Recognition of a thioredoxin-like fold by an antibody Fv

A lone phenylalanine was the only aromatic residue at a site on the thioredoxin-like fold domain-containing protein of an Anaerolineaceae bacterium. The site took in a strand, nearby loops and part of a helix.

Target sequence: MDTLTVYIADDCWSCAETQRILEDVVPQFPNLLLNLVNTAEQPLPENVFAVPTYLLNGKIISLGNPTREALEKRLASIAAK

Starting Fv: VH: QVQLKQSGAELMKPGASVKISCKATGYTFTDYVMEWVKQRPGHGLEWIGEIDPADGDTNYNEKFKGKATLTADTSSNTAYMQLSSLTSEDSAVYYCARADIFMVGGKEVYIWDFWGQGTSVTVSS VL: DIQLTQSPASLSASVGETVTITCRASGNIDGLLAWYQQKQGKSPQLLVYNAQILEDGVPSRFSGSGSGTQYSLKINSLQPEDFGNYYCQHIDPLSSTFGGGTKLELK

Computed backbone of the complex, before any changes:
């Protein structure tokens, strides 16, 4: 099972768009586990230095919000493997 | 921890062929493109080509077509570069490097974040 | 094909000085430029990507800037470990090009 982890923060102006992107894209991938993490609850890992940041199976795939198309393409390529 | 370990130094005669290996550990081999680079004193860094280990697809710098052949073995997580018809111009240090693609603000960005230690090839005159 | 011209080809400086290395592209590369450091006998190490983003673990005295065809790497307050060779790189989906390099030497 693949895991998409997305770090956000309370003072993050672009993180409202993060929520919309995830709502549009994640349902297309029923075997994908979404782990949405707010930095108020957990500190950022050492390899993550900004929000929003998207990780697929622990690997950073986007610094900031991607386009919906780019995220869909990346998630589809991993699921096919 | 990501590591690219290259095969050892080679002393070769003109006209021979050599095959250099680059063994990947610490990451999913098929998720990243493998790049190859030549470095001679006074010539800086030259891109040779790349291979996608997932499907074996390759792209070559035109200068190296017919000289270099890139392959990958997913059962051993090892990329290979073969150099054919060796001449003194092929004497160099050769590097493999892992290429990553990710998005920054919706733009695709390419980086080579981990490099092998280099393989010295010396072709005798 | 994009060509990259680095300048200067060599540079002598003292510890504590600030230096700037430039990289000029033959066409607009839209910030798709990386900087590498290579010490004698070692493989290149990524410093900066996307023109201005520092790779994890790189000291903040390094910074990248530029847009279009003109890019720079700045090293504030040089340290002894900063001497070596520096290369810029442009990557597009099908190719990669390196600048000719800049040798940074202790004065």

All structures were modeled, and every effect on binding is a prediction drawn from them. Numbering is sequential along each chain, and residues without a heavy-chain or light-chain label are the target's. Each mutant was compared with the parent, the best design up to that point, and replaced it only if it fared better.

Heavy-chain G105D altered a CDR-H3 glycine whose contacts were unknown, since the starting Fv could not be placed reliably. The mutant showed better predicted binding and became the parent. The aspartate formed a backbone-to-backbone hydrogen bond with L63, perhaps because it restrained a loop that glycine had left flexible.

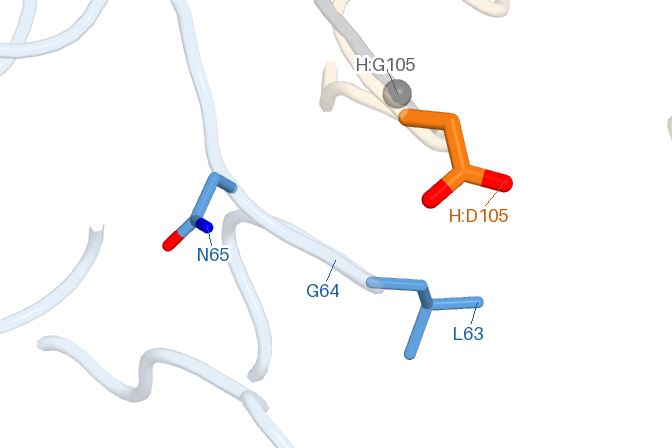
Heavy-chain G105D, with the old residue gray, the new one orange and target L63, G64 and N65 blue. Each close-up shows one of several predicted models, with close polar atoms joined by dashes; the description keeps to bonds found in a majority of the models.

Heavy-chain D100T removed a CDR-H3 carboxylate that formed a salt bridge with K59. In this mutant, the modeled bond with the target was far weaker than in the parent. No dependable pose remained, suggesting that the charge pair had anchored the loop.

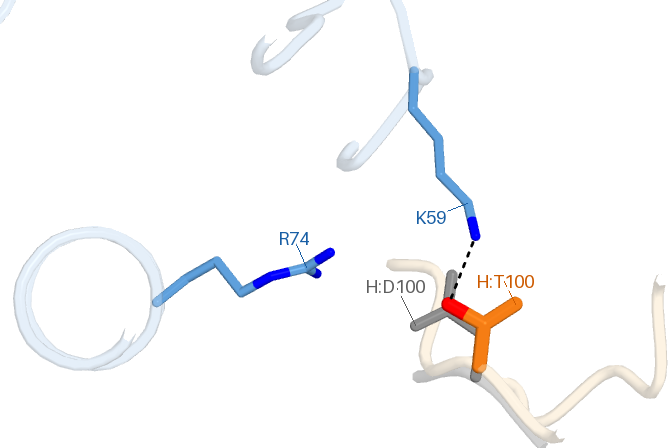
Heavy-chain D100T with target K59 and R74.

Heavy-chain D105S replaced the aspartate whose backbone paired with L63. Bearing this substitution, the Fv was predicted to bind less strongly. Its placement became uncertain. Serine can make the same backbone bond, so the aspartate side chain probably contributed something of its own.

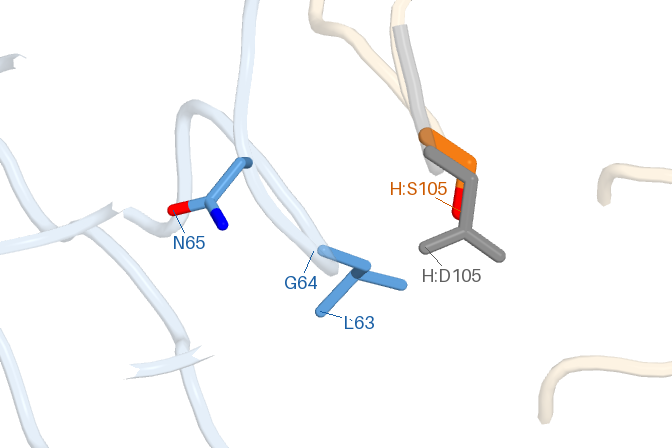
Heavy-chain D105S with target L63, G64 and N65.

Heavy-chain G106T changed the next residue, a glycine hydrogen-bonded to the backbone of N65. The computed verdict was reduced binding. The Fv found no clear position, possibly because a branched side chain was hard to accommodate where the two backbones met.

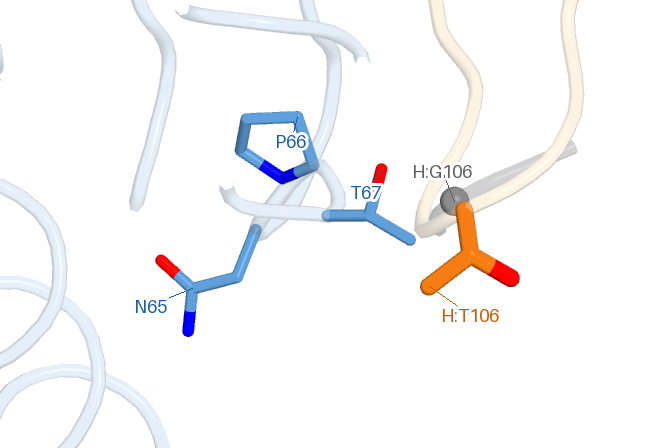
Heavy-chain G106T with target N65, P66 and T67.

Heavy-chain D31E lengthened a CDR-H1 acid that paired with K81, while heavy-chain A54L enlarged a CDR-H2 residue with no lasting target contact. Together they tended to leave predicted binding alone, and neither was kept. The glutamate only grazed K59 and the leucine found no partner. The K81 salt bridge thus appeared dispensable, unless the two substitutions offset each other.

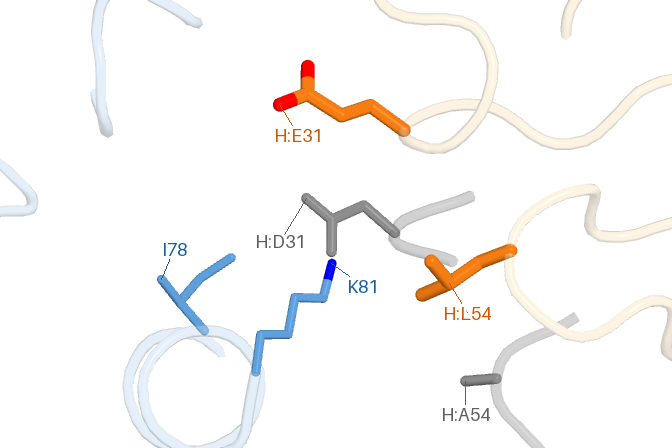
Heavy-chain D31E and A54L with target I78 and K81.

Heavy-chain D100N exchanged the acid facing K59 for an amide of nearly the same shape. The modeled interaction suffered, and the complex had no well-defined arrangement. Since asparagine and threonine both fell short, hydrogen-bonding ability seemed a poor replacement for negative charge.

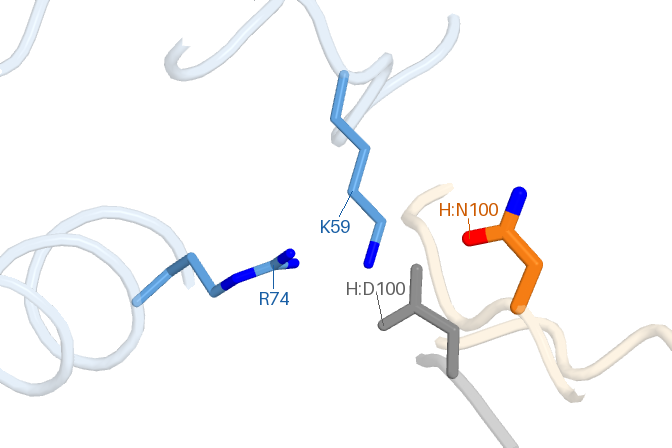
Heavy-chain D100N with target K59 and R74.

Heavy-chain I101E replaced a CDR-H3 isoleucine that brushed R74 in the helix. The mutant showed better computed binding and became the parent. The glutamate's contact with R74 was a backbone hydrogen bond. No salt bridge appeared, although an acid plausibly suited this basic neighborhood better than a hydrocarbon.

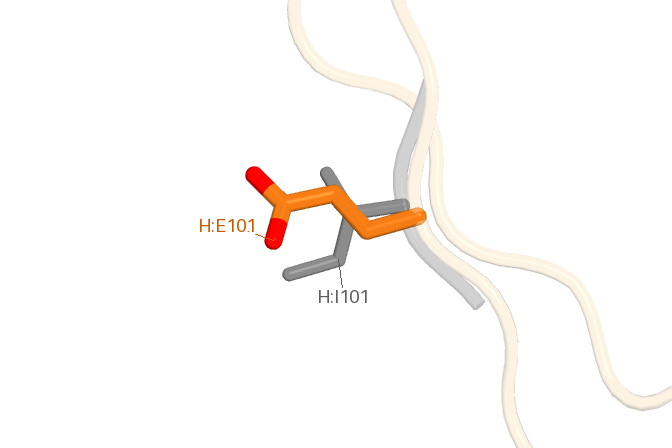
Heavy-chain I101E, with no target residue near enough to draw.

Heavy-chain G106D put an acid in place of the glycine paired with N65. The predicted bond with the target was far weaker than in the parent. The backbone hydrogen bond gave way to glancing contacts with N65 and T67, as though the added side chain held the backbones apart.

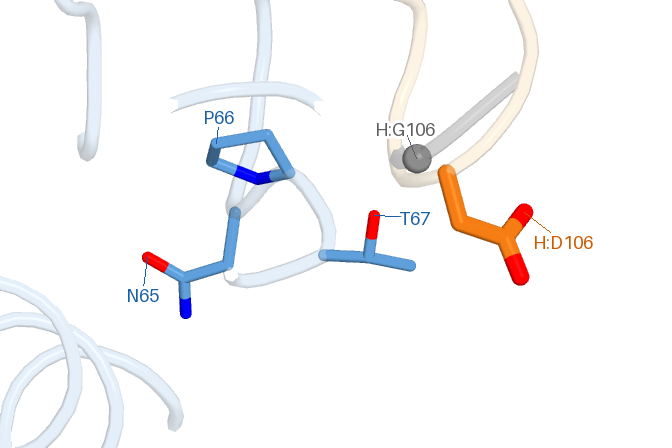
Heavy-chain G106D with target N65, P66 and T67.

Heavy-chain D105F, at the backbone link to L63, was combined with light-chain Y49K, at a framework tyrosine that lightly touched the same leucine. Bearing both, the Fv was expected to bind much less strongly. It could not be located with confidence. A bulky ring replacing the acid, or a charge beside a nonpolar target residue, could have been responsible.

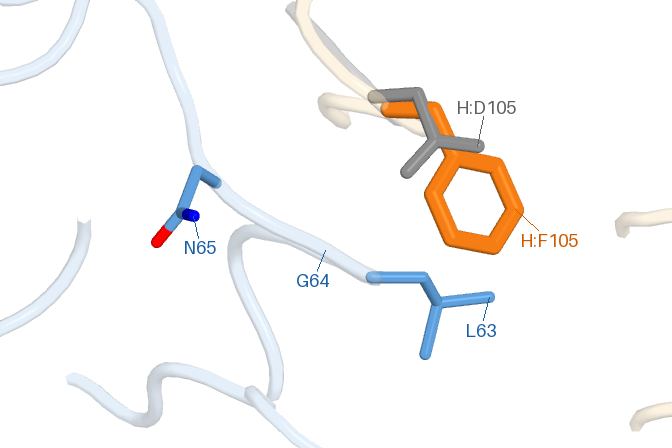
Heavy-chain D105F with target L63, G64 and N65.

Heavy-chain F102R replaced a CDR-H3 ring that rested against I61 and L63. The predicted verdict was greatly reduced binding. No credible pose emerged, probably because these aliphatic residues could not compensate a charged group for the water it would lose on burial.

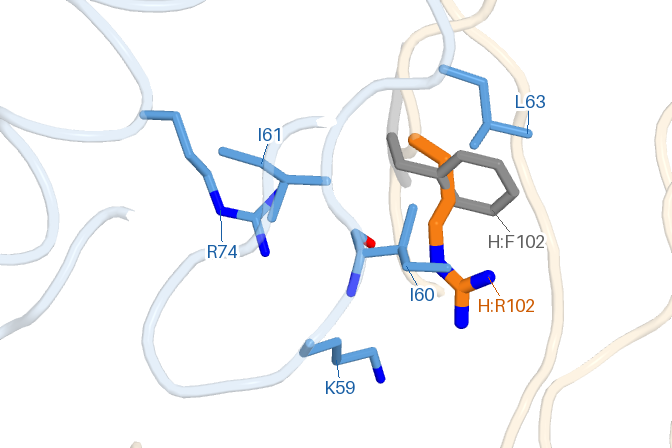
Heavy-chain F102R with target K59, I60, I61, L63 and R74.

Heavy-chain D105S was tried again at the L63 contact, now in the parent carrying heavy-chain E101. It tended to worsen modeled binding. This time the backbone hydrogen bond survived, so that contact did not explain the loss. Aspartate may have helped through loop shape or longer-range attraction.

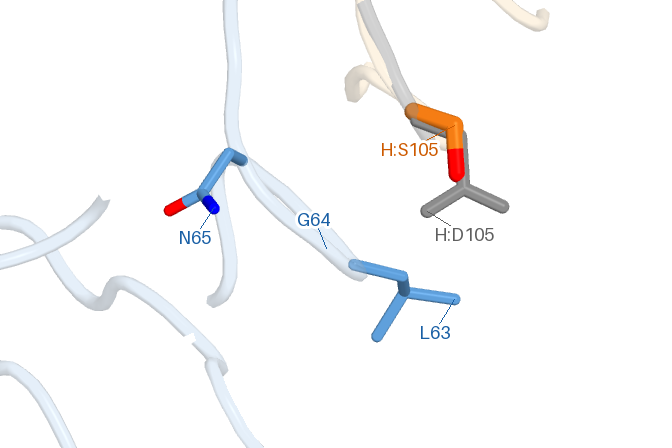
Heavy-chain D105S beside target L63, G64 and N65.

Heavy-chain M103S shortened a CDR-H3 residue that hydrogen-bonded backbone to backbone with I61 and L63 and lay against S62, P66 and A70. The predicted interaction benefited, and the mutant became the parent. Serine kept all but the A70 contact, while heavy-chain E108 gained a salt bridge with R74. The smaller side chain may have let those charges approach each other.

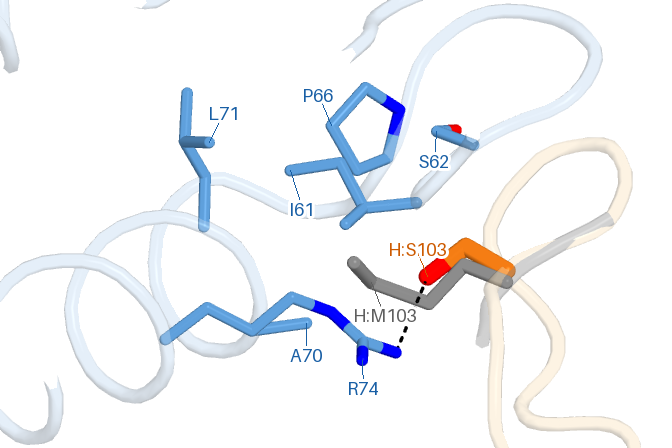
Heavy-chain M103S with target I61, S62, P66, A70, L71 and R74.

Heavy-chain S103P changed that same partner of I61 and L63, and light-chain Y49A trimmed the tyrosine that grazed L63. The double mutant showed far poorer predicted binding and had no reliable placement. Proline lacks the amide hydrogen used in strand pairing, which made it the likelier cause, though its effect was not isolated.

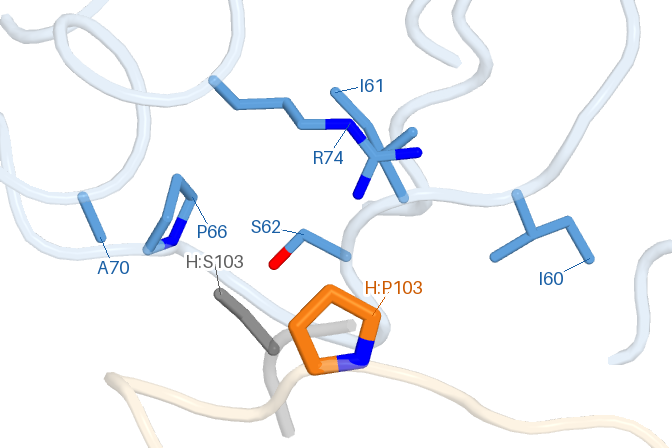
Heavy-chain S103P with target I60, I61, S62, P66, A70 and R74.

Heavy-chain G106A added a methyl group to the glycine opposite N65. The computed bond with the target was about as strong as in the parent, which was retained. The backbone hydrogen bond persisted. Taken with threonine and aspartate, this suggested room for a methyl group but little more.

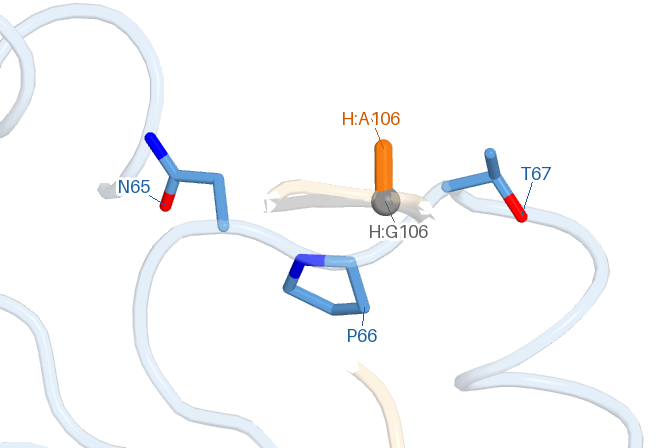
Heavy-chain G106A with target N65, P66 and T67.

Heavy-chain F102L replaced the ring, which now lay against I61 alone, and heavy-chain W112M changed a CDR-H3 residue without a persistent target contact. Bearing both substitutions, the Fv was predicted to bind more strongly and became the parent. Leucine nestled against I60, I61 and L63, while methionine had no steady partner. Heavy-chain D100 gained a salt bridge with R74, and heavy-chain D31 a hydrogen bond to S77. In exchange, heavy-chain E108 lost its bridge to R74, heavy-chain Y32 left K59, and heavy-chain R98 brought a like charge near that lysine. Leucine may have fitted the strand more closely, but neither substitution could be credited alone.

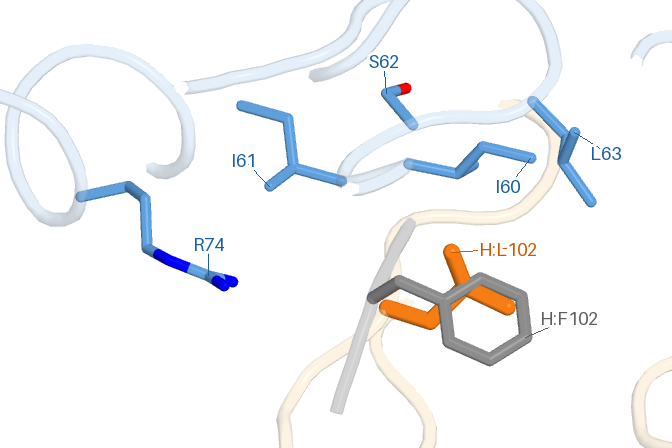
Heavy-chain F102L with target I60, I61, S62, L63 and R74.

Light-chain P93G replaced a CDR-L3 proline that made no sustained contact with the target. The computed verdict was sharply reduced binding. Glycine made none either, yet packing was lost between heavy-chain L102 and I60, light-chain N50 and L63, and light-chain Q52 and F49, the second of each pair being the target's. The rigid proline may have supported the binding loops indirectly.

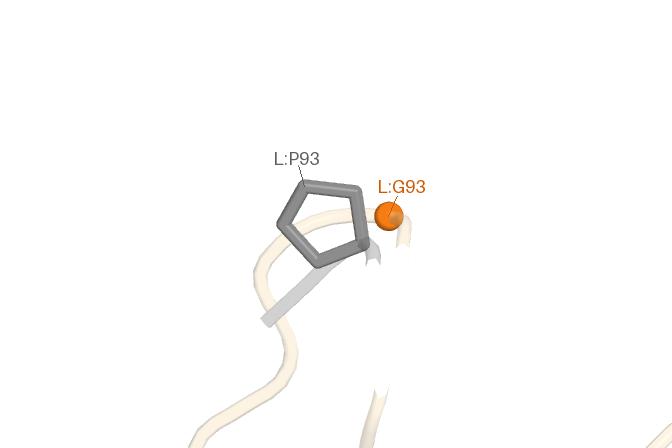
Light-chain P93G, with the old binder laid onto the new pose and no target residue near enough to draw.

The best design carried heavy-chain I101E, F102L, S103 in place of methionine, G105D and W112M. It was predicted to bind far better than the starting Fv, through a confidently modeled interface.

Final Fv: VH: QVQLKQSGAELMKPGASVKISCKATGYTFTDYVMEWVKQRPGHGLEWIGEIDPADGDTNYNEKFKGKATLTADTSSNTAYMQLSSLTSEDSAVYYCARADELSVDGKEVYIMDFWGQGTSVTVSS VL: DIQLTQSPASLSASVGETVTITCRASGNIDGLLAWYQQKQGKSPQLLVYNAQILEDGVPSRFSGSGSGTQYSLKINSLQPEDFGNYYCQHIDPLSSTFGGGTKLELK

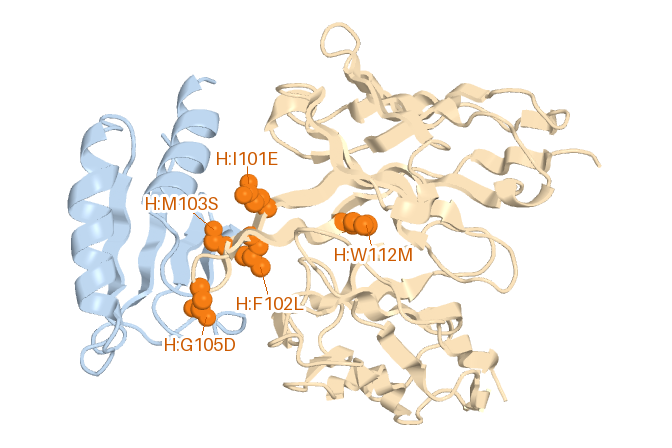
The whole final complex, with the target pale blue, the binder pale orange and side chains that differ from the start as orange spheres.

The predictions favored a CDR-H3 that paired its backbone with target I61, L63 and N65. This worked best with a small serine at heavy-chain 103, aspartate at heavy-chain 105, and glycine or alanine at heavy-chain 106. The target's nonpolar patch of I60, I61 and L63 called for a hydrophobic residue such as leucine at heavy-chain 102, while light-chain N50, Q52 and I53 extended the packing from that strand to target F49. Acids suited the basic residues: heavy-chain D100 bridged to both K59 and R74, heavy-chain D113 to K59 and heavy-chain D31 to K81, and glutamate was preferred at heavy-chain 101. The models disfavored neutralizing heavy-chain 100 or 105, placing arginine on the nonpolar patch, enlarging heavy-chain 106 beyond alanine, loosening light-chain P93 to glycine and, probably, interrupting the paired backbone with proline.